Designing a minibinder against an EthD family reductase

The target was an EthD family reductase from a Chloroflexota bacterium.

Target sequence: MVRLIALYSQPDDPAAFDSHYRDVHAPIVRPYPNLRGVRLTKADGLGGRPAPFYLLAEMSFDSRADLDEALASDPGRESGRDLRSFAQAGVLLFVADDDAALDA

Starting binder sequence: FTERIARRVEERLEAWLRSRGYFDARVDIEYENNPDDPSTATVYATIDLGGAELFLNAKASARGGAADDDDDAGYSPVAEIRRYFKSLLRSEYS

Computed backbone of the complex, before any changes:
């Protein structure tokens, strides 16, 4: 299993960010082909300080090929365009590979 | 905001990213001029950091005033890159 990771930076207007994500962005992501699950987690900082990121989004797929197909799909391209509408402070995208996990 | 300015911002941001250790960095700049205020534009950056992709945007003004205030806080690579991007927009578009 692999996960597409999106780390969103702190927005100027968190309420507006949350509303757009809930009402616009999440509905665009939901029909991704091959999507197994989505986990959305608010970040918080150590010692009462703000975290460097606001939201961690994880989109799970069975394989790299399934993730790549989703990104190339119409929903995948539409979600990329939608980032301009609410992720002005930035979003960093990369892949977490559960098959390469370290034992702890 | 013009194609020539966009290409210059790409070049300078790529060079700065390489100096920060992102040796394979590629930057793509798109922009939308504001039809109601032709001295302002929204500038979009798509940055390939080598295995990770970063999306940013900022407003730019040809009048020399800050289009966005520099209110990024904390120590993160994304915040550092965004601060530099905004400083390039101020210097290259004015």
């Amino acid at each position: 299993m692999v996960r597409l990771i999106a780390l969103y930076s702190q927005p100027d207007d968190p309420a507006a960010f949350d509303s757009h994500y809930r009402d616009v962005h999440a509905p665009i992501v939901r029909p991704y082909p091959n999507l197994r699950g989505v986990r959305l987690t608010k970040a918080d900082g150590l010692g009462g300080r703000p975290a460097p990121f606001y939201l961690l989004a994880e989109m799970s797929f069975d394989s790299r090929a399934d993730l790549d197909e989703a990104l190339a799909s119409d929903p995948g391209r539409e979600s990329g365009r939608d980032l301009r509408s609410f992720a002005q402070a930035g979003v960093l995208l990369f892949v977490a590979d559960d098959d390469a996990a370290l034992d702890a | 905001f013009t194609e020539r300015i966009a290409r210059r911002v790409e070049e300078r941001l790529e060079a700065w990213l390489r100096s920060r250790g992102y040796f394979d960095a590629r930057v793509d700049i798109e922009y939308e001029n504001n039809p109601d205020d032709p001295s302002t534009a929204t500038v979009y950056a798509t940055i390939d950091l080598g295995g990770a992709e970063l999306f940013l945007n900022a407003k730019a003004s040809a009048r020399g005033g800050a289009a966005d205030d520099d209110d990024d806080a904390g120590y993160s690579p994304v915040a550092e890159i965004r601060r530099y991007f905004k400083s390039l927009l101020r210097s290259e578009y004015s």

All structures were computer-generated, and the effects on binding were predicted from them rather than measured.

1. The first trial changed binder alanine 52 to methionine and serine 76 to phenylalanine. Ala52, on strand 3, had grazed target Leu92, Leu93 and Phe94, and loop residue Ser76 had grazed target Pro52. In silico, the pair lowered affinity. Met52 settled against target Leu92 and Phe94, but Phe76 found no lasting partner and binder Val78 left target Phe53, a loss that may have outweighed the gain.

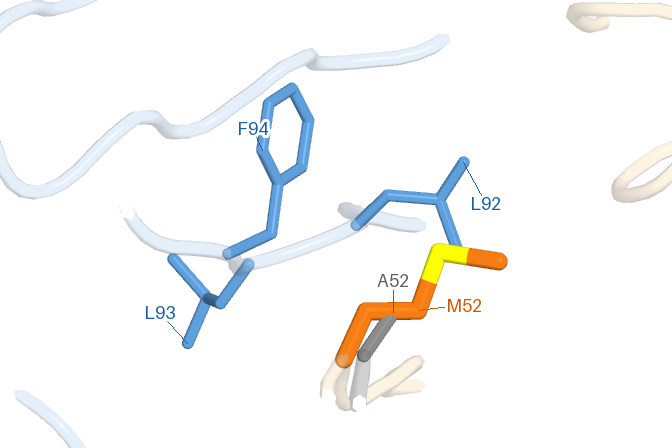
Alanine 52 to methionine beside target Leu92, Leu93 and Phe94, with the old side chain gray, the new one orange and the target blue. Here and below, any dashes link polar atoms that lie close in one sampled model; some don't hold up in repeat predictions, and the text doesn't count them.

2. Binder alanine 52 went to glutamine, serine 76 to proline and arginine 82 to lysine. Arg82, on helix 2, had hydrogen-bonded to the backbone of target Gln88 and rested on Ala89. Computationally, this binder bound unfavorably compared with the starting design. Gln52 met target Leu92, Pro76 made no stable contact, and Lys82 bonded to the target's Ala89 backbone instead. Despite gains elsewhere, binder Phe55 lost target Leu93 and binder Val78 lost target Phe53, suggesting a poorer hydrophobic fit.

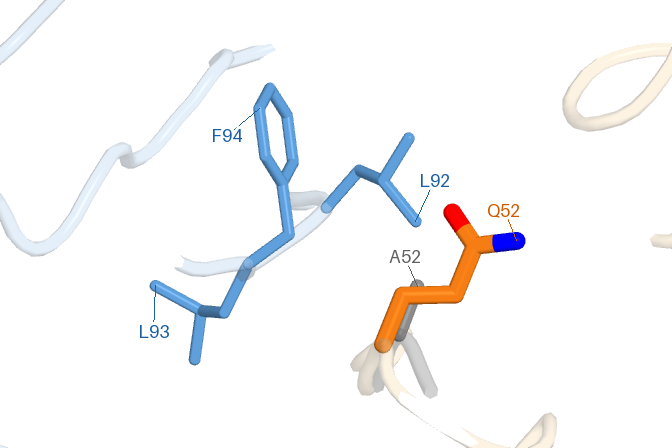
Alanine 52 to glutamine beside target Leu92, Leu93 and Phe94.

3. Binder leucine 54 went to tyrosine, phenylalanine 55 to tyrosine and serine 76 to methionine. On strand 3, Leu54 had leaned on target Leu92, while Phe55 had lain against target Leu83, Val91 and Leu93 and paired backbones with Val91. The edits sharply reduced predicted binding. No reliable complex emerged; added hydroxyls may have suited this nonpolar surface poorly.

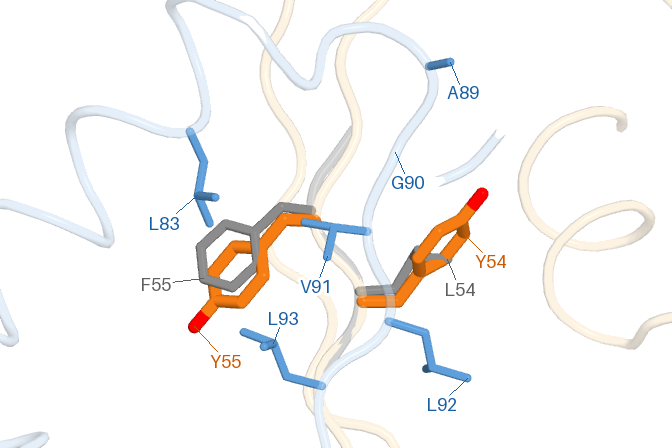
Phenylalanine 55 to tyrosine and leucine 54 to tyrosine near target Leu83, Val91, Leu92 and Leu93.

4. Binder tyrosine 44 went to glutamate, glycine 51 to methionine and serine 76 to phenylalanine. Tyr44, on strand 2, had rested against target Arg84, and loop residue Gly51 had brushed target Leu93 and Phe94. In silico, affinity fell steeply. The binder could not be placed with confidence, so contacts offered no explanation.

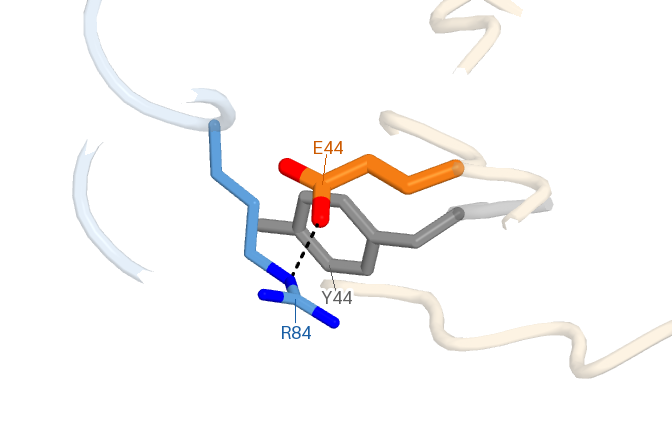
Tyrosine 44 to glutamate beside target Arg84.

5. Binder glutamate 53 went to glycine and arginine 82 to glutamine. Glu53, on strand 3, had paired backbones with target Leu93, and Arg82 had held target Gln88 and Ala89. Computationally, this binder bound far less favorably than the start. Its position was uncertain. Flexible glycine may have loosened the strand, or glutamine may have fallen short of the target loop.

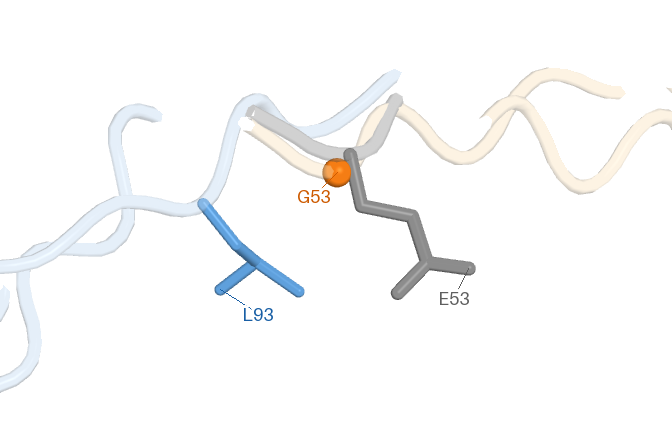
Glutamate 53 to glycine beside target Leu93.

6. Binder tyrosine 44 went to phenylalanine and lysine 86 to arginine. Tyr44 had touched target Arg84, whereas Lys86, on helix 2, had no regular partner. Predicted binding was essentially unaltered, and neither edit was kept. Phe44 still lay against target Arg84 and Arg86 only skimmed target Gln88, suggesting that the hydroxyl at binder position 44 was dispensable.

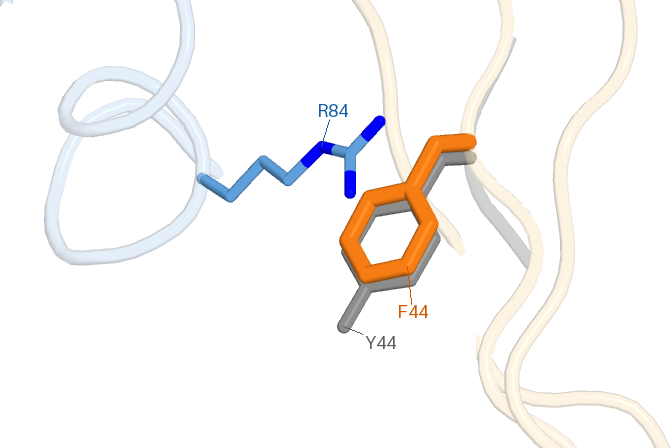
Tyrosine 44 to phenylalanine beside target Arg84.

7. Binder glutamate 30 went to proline, glutamate 53 to aspartate and phenylalanine 55 to aspartate. Glu30, on strand 1, had formed a salt bridge with target Arg84; the other two had paired with the target strand. In silico, the edits greatly lowered affinity. No dependable arrangement was found. Proline tends to disrupt strands, and a charge in place of Phe55 was probably costly to bury.

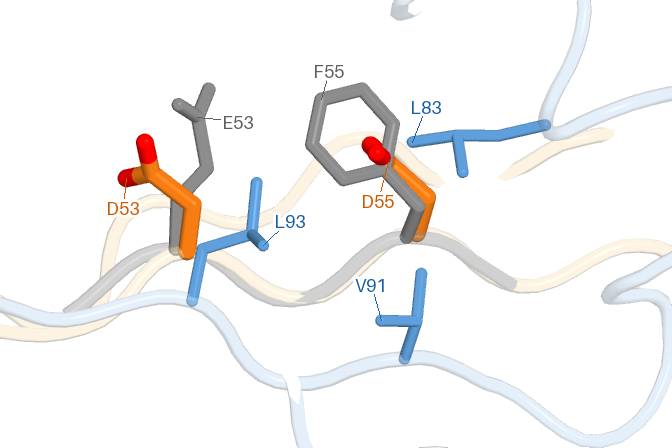
Phenylalanine 55 to aspartate and glutamate 53 to aspartate, overlaid on the earlier design's pose, near target Leu83, Val91 and Leu93.

8. Binder glutamate 53 went to phenylalanine and valine 78 to glutamate. Glu53 had bonded to target Leu93, and Val78, on helix 2, had nestled against target Phe53 and Leu92. Computationally, this binder bound much less favorably than the start. Its docking was unresolved, though a carboxylate facing hydrophobic residues was a plausible cause.

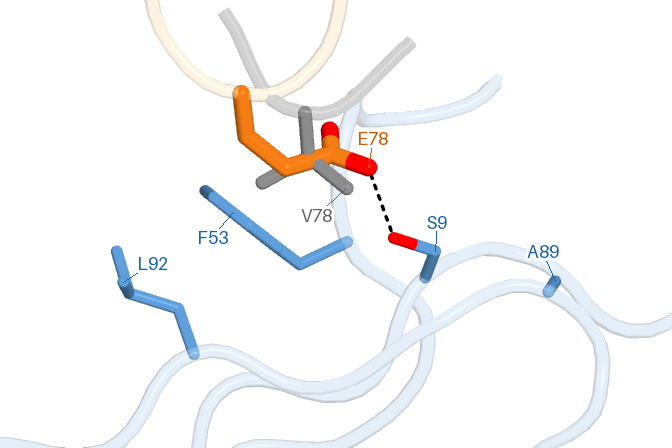
Valine 78 to glutamate near target Ser9, Phe53, Ala89 and Leu92.

9. Binder glutamate 30 went to aspartate, valine 78 to phenylalanine and serine 94 to aspartate. Glu30 had bridged to target Arg84, Val78 had touched target Phe53 and Leu92, and terminal Ser94 had no stable contact. The edits reduced predicted binding. Asp30 and Phe78 kept the same partners, and binder Pro77 reached target Phe53, so the contacts did not explain the decline.

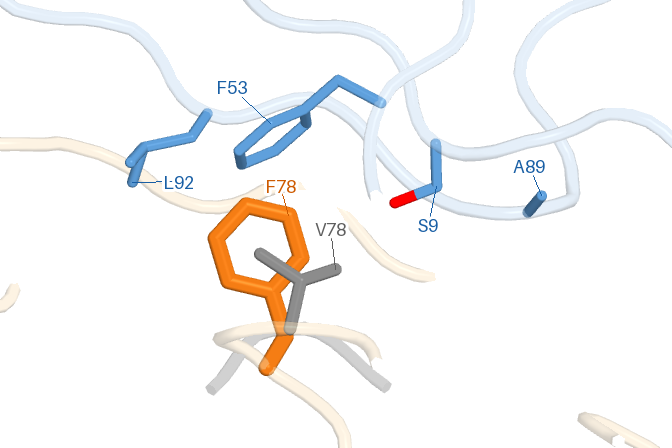
Valine 78 to phenylalanine near target Ser9, Phe53, Ala89 and Leu92.

10. Binder leucine 49 went to tryptophan, asparagine 57 to glutamine and aspartate 71 to asparagine. From loops, Leu49 had grazed target Leu92 and Asp71 had approached the like-charged target Asp12. Asn57, on strand 3, had bonded to the target's Arg84 backbone and touched Gln88. In silico, affinity hardly changed, and the start was retained. Trp49 lay against target Leu92 and the like-charge pairing vanished, perhaps offsetting the hydrogen bond that Gln57 lost.

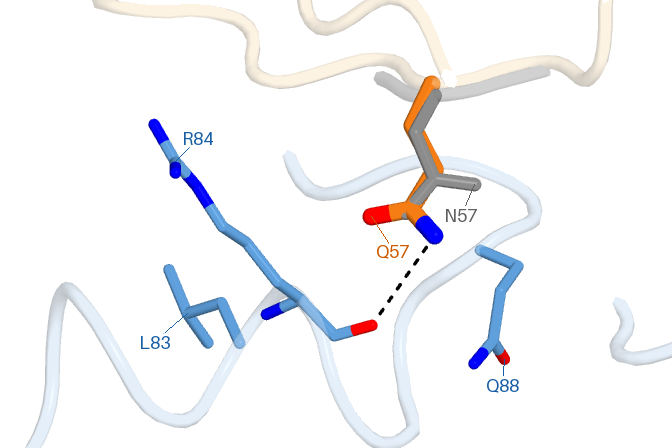
Asparagine 57 to glutamine near target Leu83, Arg84 and Gln88.

11. Binder glutamate 53 went to isoleucine and leucine 56 to methionine. Glu53 had held target Leu93 only through the backbone, and Leu56, on the same strand, had skimmed target Gln88, Ala89 and Gly90. Computationally, this binder bound favorably compared with the start, and both edits were carried forward. Ile53 kept the backbone bond and added side-chain contact with target Leu93, while Met56 remained peripheral. Hydrophobic, strand-favoring isoleucine seemed the likelier contributor, but was never tested alone.

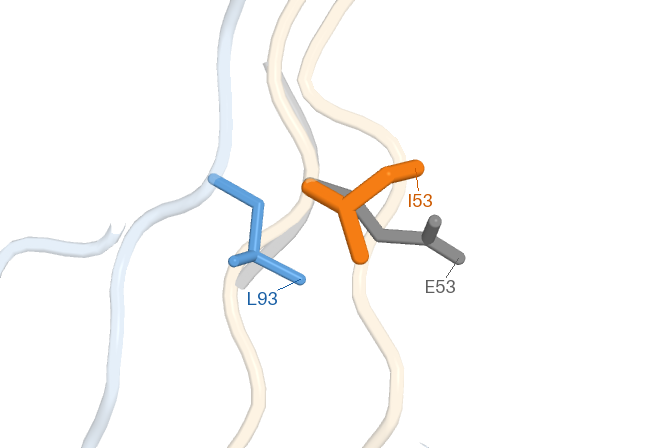
Glutamate 53 to isoleucine beside target Leu93.

12. Binder asparagine 57 went to glycine, glycine 65 to serine and alanine 66 to glycine. In the best design so far, Asn57 had touched target Gln88 and shared a backbone hydrogen bond with it; the two loop residues had no lasting contacts. The edits boosted predicted binding, and all were kept. Gly57 preserved the bond, and binder Phe55 gained target Ala87. Removing a side chain may have let the target loop approach more closely.

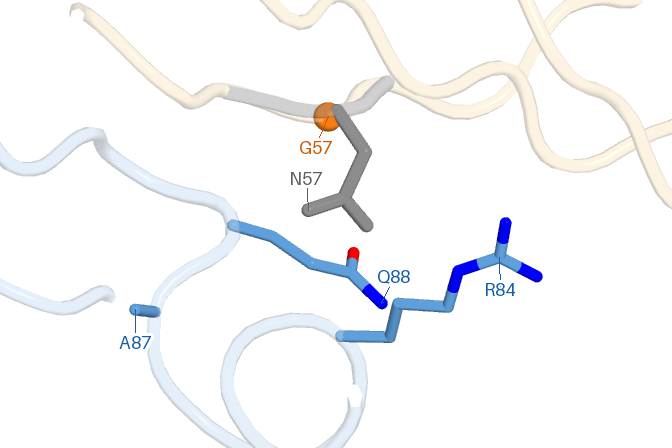
Asparagine 57 to glycine near target Arg84, Ala87 and Gln88.

13. Binder phenylalanine 55 went to leucine and serine 76 to tryptophan. Phe55 had spanned target Leu83, Arg84, Ala87 and Val91, and Ser76 had brushed target Pro52. In silico, the pair lowered affinity. Trp76 rested on target Pro52, but Leu55 reached only target Val91 and Leu93, and a salt bridge from binder Glu32 to target Arg84 disappeared. Leucine was probably too small to reach the target helix.

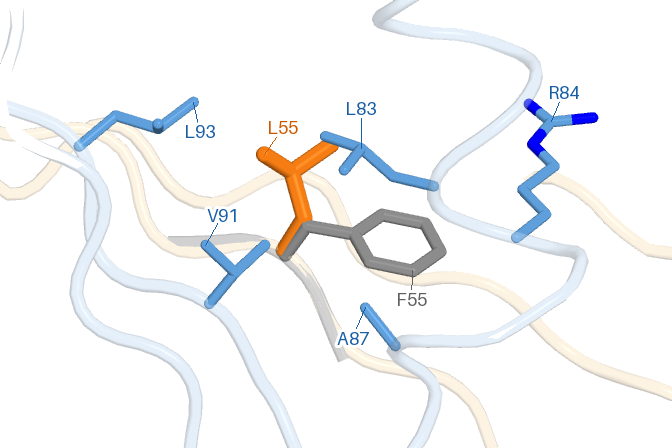
Phenylalanine 55 to leucine near target Leu83, Arg84, Ala87, Val91 and Leu93.

14. Binder glycine 51 went to glutamate, isoleucine 53 to valine and arginine 82 to proline. These had respectively grazed target Phe94, held Leu93 and engaged Gln88 and Ala89. Computationally, this binder bound far less favorably than the best design so far. Glu51 and Val53 retained their contacts, but Pro82 disengaged and binder Val78 lost target Leu92. Proline removed arginine's hydrogen bond and probably distorted helix 2.

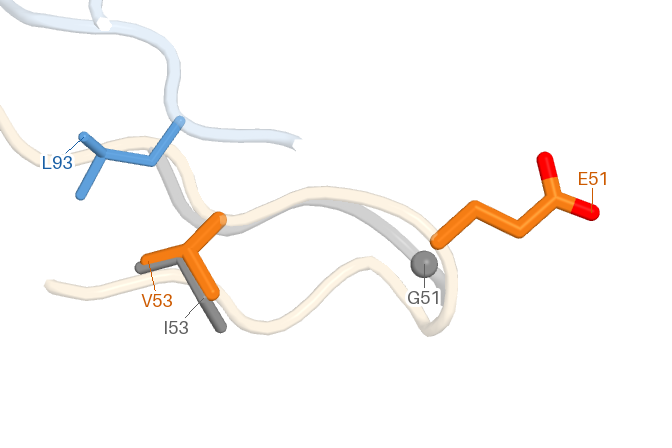
Isoleucine 53 to valine and glycine 51 to glutamate, with target Leu93.

15. Binder leucine 54 went to valine, tyrosine 75 to threonine and serine 91 to aspartate. Leu54 had leaned on target Leu92; Tyr75, in a loop, and Ser91, on helix 2, had no consistent partners. The edits boosted predicted binding and were all carried forward. Val54 only skimmed target Val91 and Leu92, while binder Val78 shifted from target Leu92 to Gly90. These contacts did not explain the gain, though valine's preference for strands may have helped.

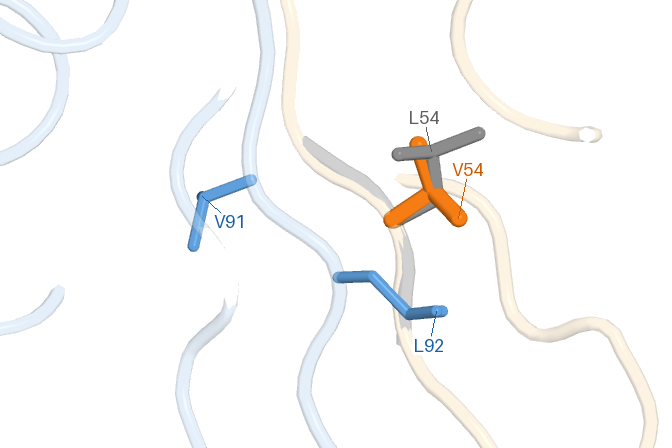
Leucine 54 to valine beside target Val91 and Leu92.

16. Binder glutamate 32 went to tyrosine, isoleucine 53 to valine and valine 78 to glutamate. Glu32, on strand 1, had bridged to target Arg84; the others had touched target Leu93 and Gly90, respectively. In silico, affinity dropped sharply. Tyr32 replaced the salt bridge with a hydrogen bond, Val53 kept its contacts, and Glu78 merely brushed target Ser9 and Ala89. Binder Arg82 lost target Gln88 and Ala89, suggesting that the new charge displaced helix 2.

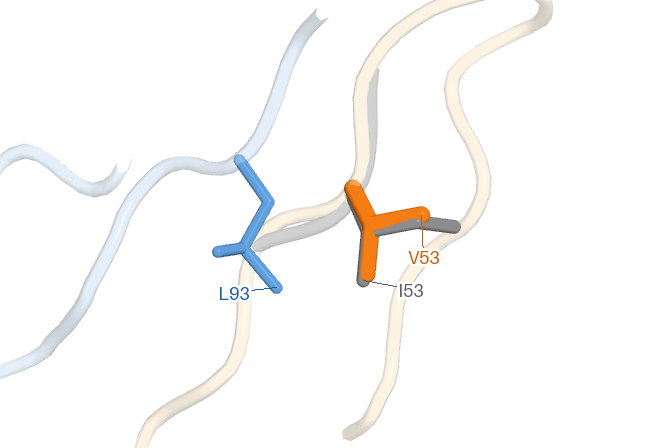
Isoleucine 53 to valine beside target Leu93.

17. Binder tyrosine 44 went to glutamine, phenylalanine 55 to tyrosine and glycine 57 to serine. Both rings had touched target Arg84, Phe55 had also met target Leu83, Ala87 and Val91, and Gly57 had bonded to target Gln88. Computationally, this binder bound much less favorably than the best design so far. Ser57 kept its bond, but Tyr55 lost target Ala87, and target Arg84 lost its bridge to binder Glu32 and scarcely met Gln44. A looser hold on that arginine was a possible cause.

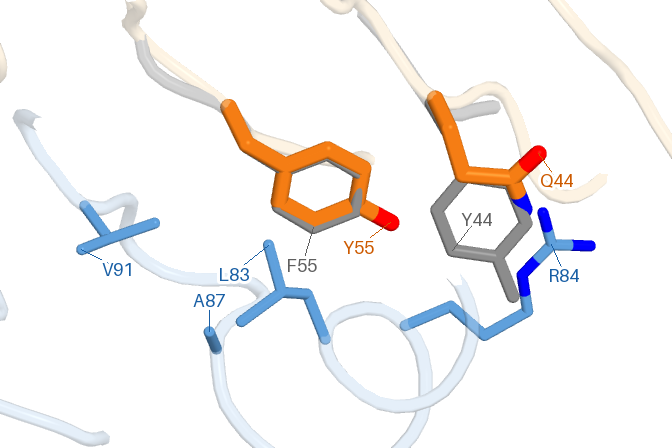
Phenylalanine 55 to tyrosine and tyrosine 44 to glutamine near target Leu83, Arg84, Ala87 and Val91.

The best design overall combined the edits of trials 11, 12 and 15. It had a confidently modelled interface and was predicted to bind far better than the start.

Final binder sequence: FTERIARRVEERLEAWLRSRGYFDARVDIEYENNPDDPSTATVYATIDLGGAIVFMGAKASARGSGADDDDDAGTSPVAEIRRYFKSLLRDEYS

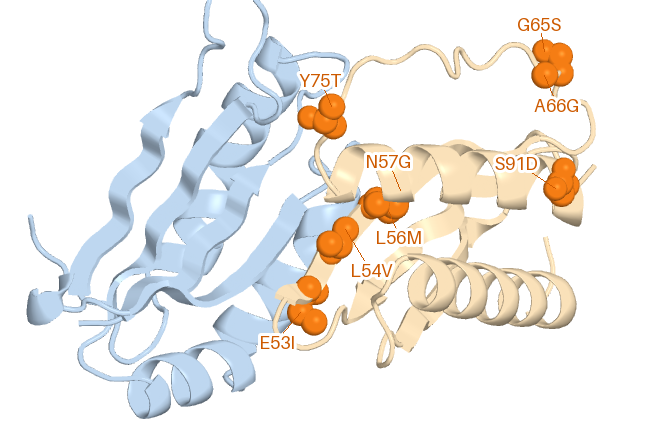
The final complex, with the target pale blue, the binder pale orange and side chains that differ from the start as orange spheres.

The predictions favored a binder whose strand 3 formed backbone hydrogen bonds from positions 53, 55 and 57 to target Leu93, Val91 and Gln88. Along that strand they preferred hydrophobic isoleucine at 53, compact valine at 54, phenylalanine at 55 to reach both target strand and helix, and glycine at 57. In the best design, binder Glu32 and Glu30 offered acidic groups to target Arg84, and position 44 offered it an aromatic ring. Binder helix 2 added a small nonpolar side chain at 78 and an arginine at 82 to hold the target's Gln88 to Gly90 loop.

The predictions disfavored designs with a replacement for binder Phe55, charge or bulk at 78, a nonaromatic polar residue at 44, or lysine, glutamine or proline at 82. Because every trial combined edits, these preferences at single positions remained inferences.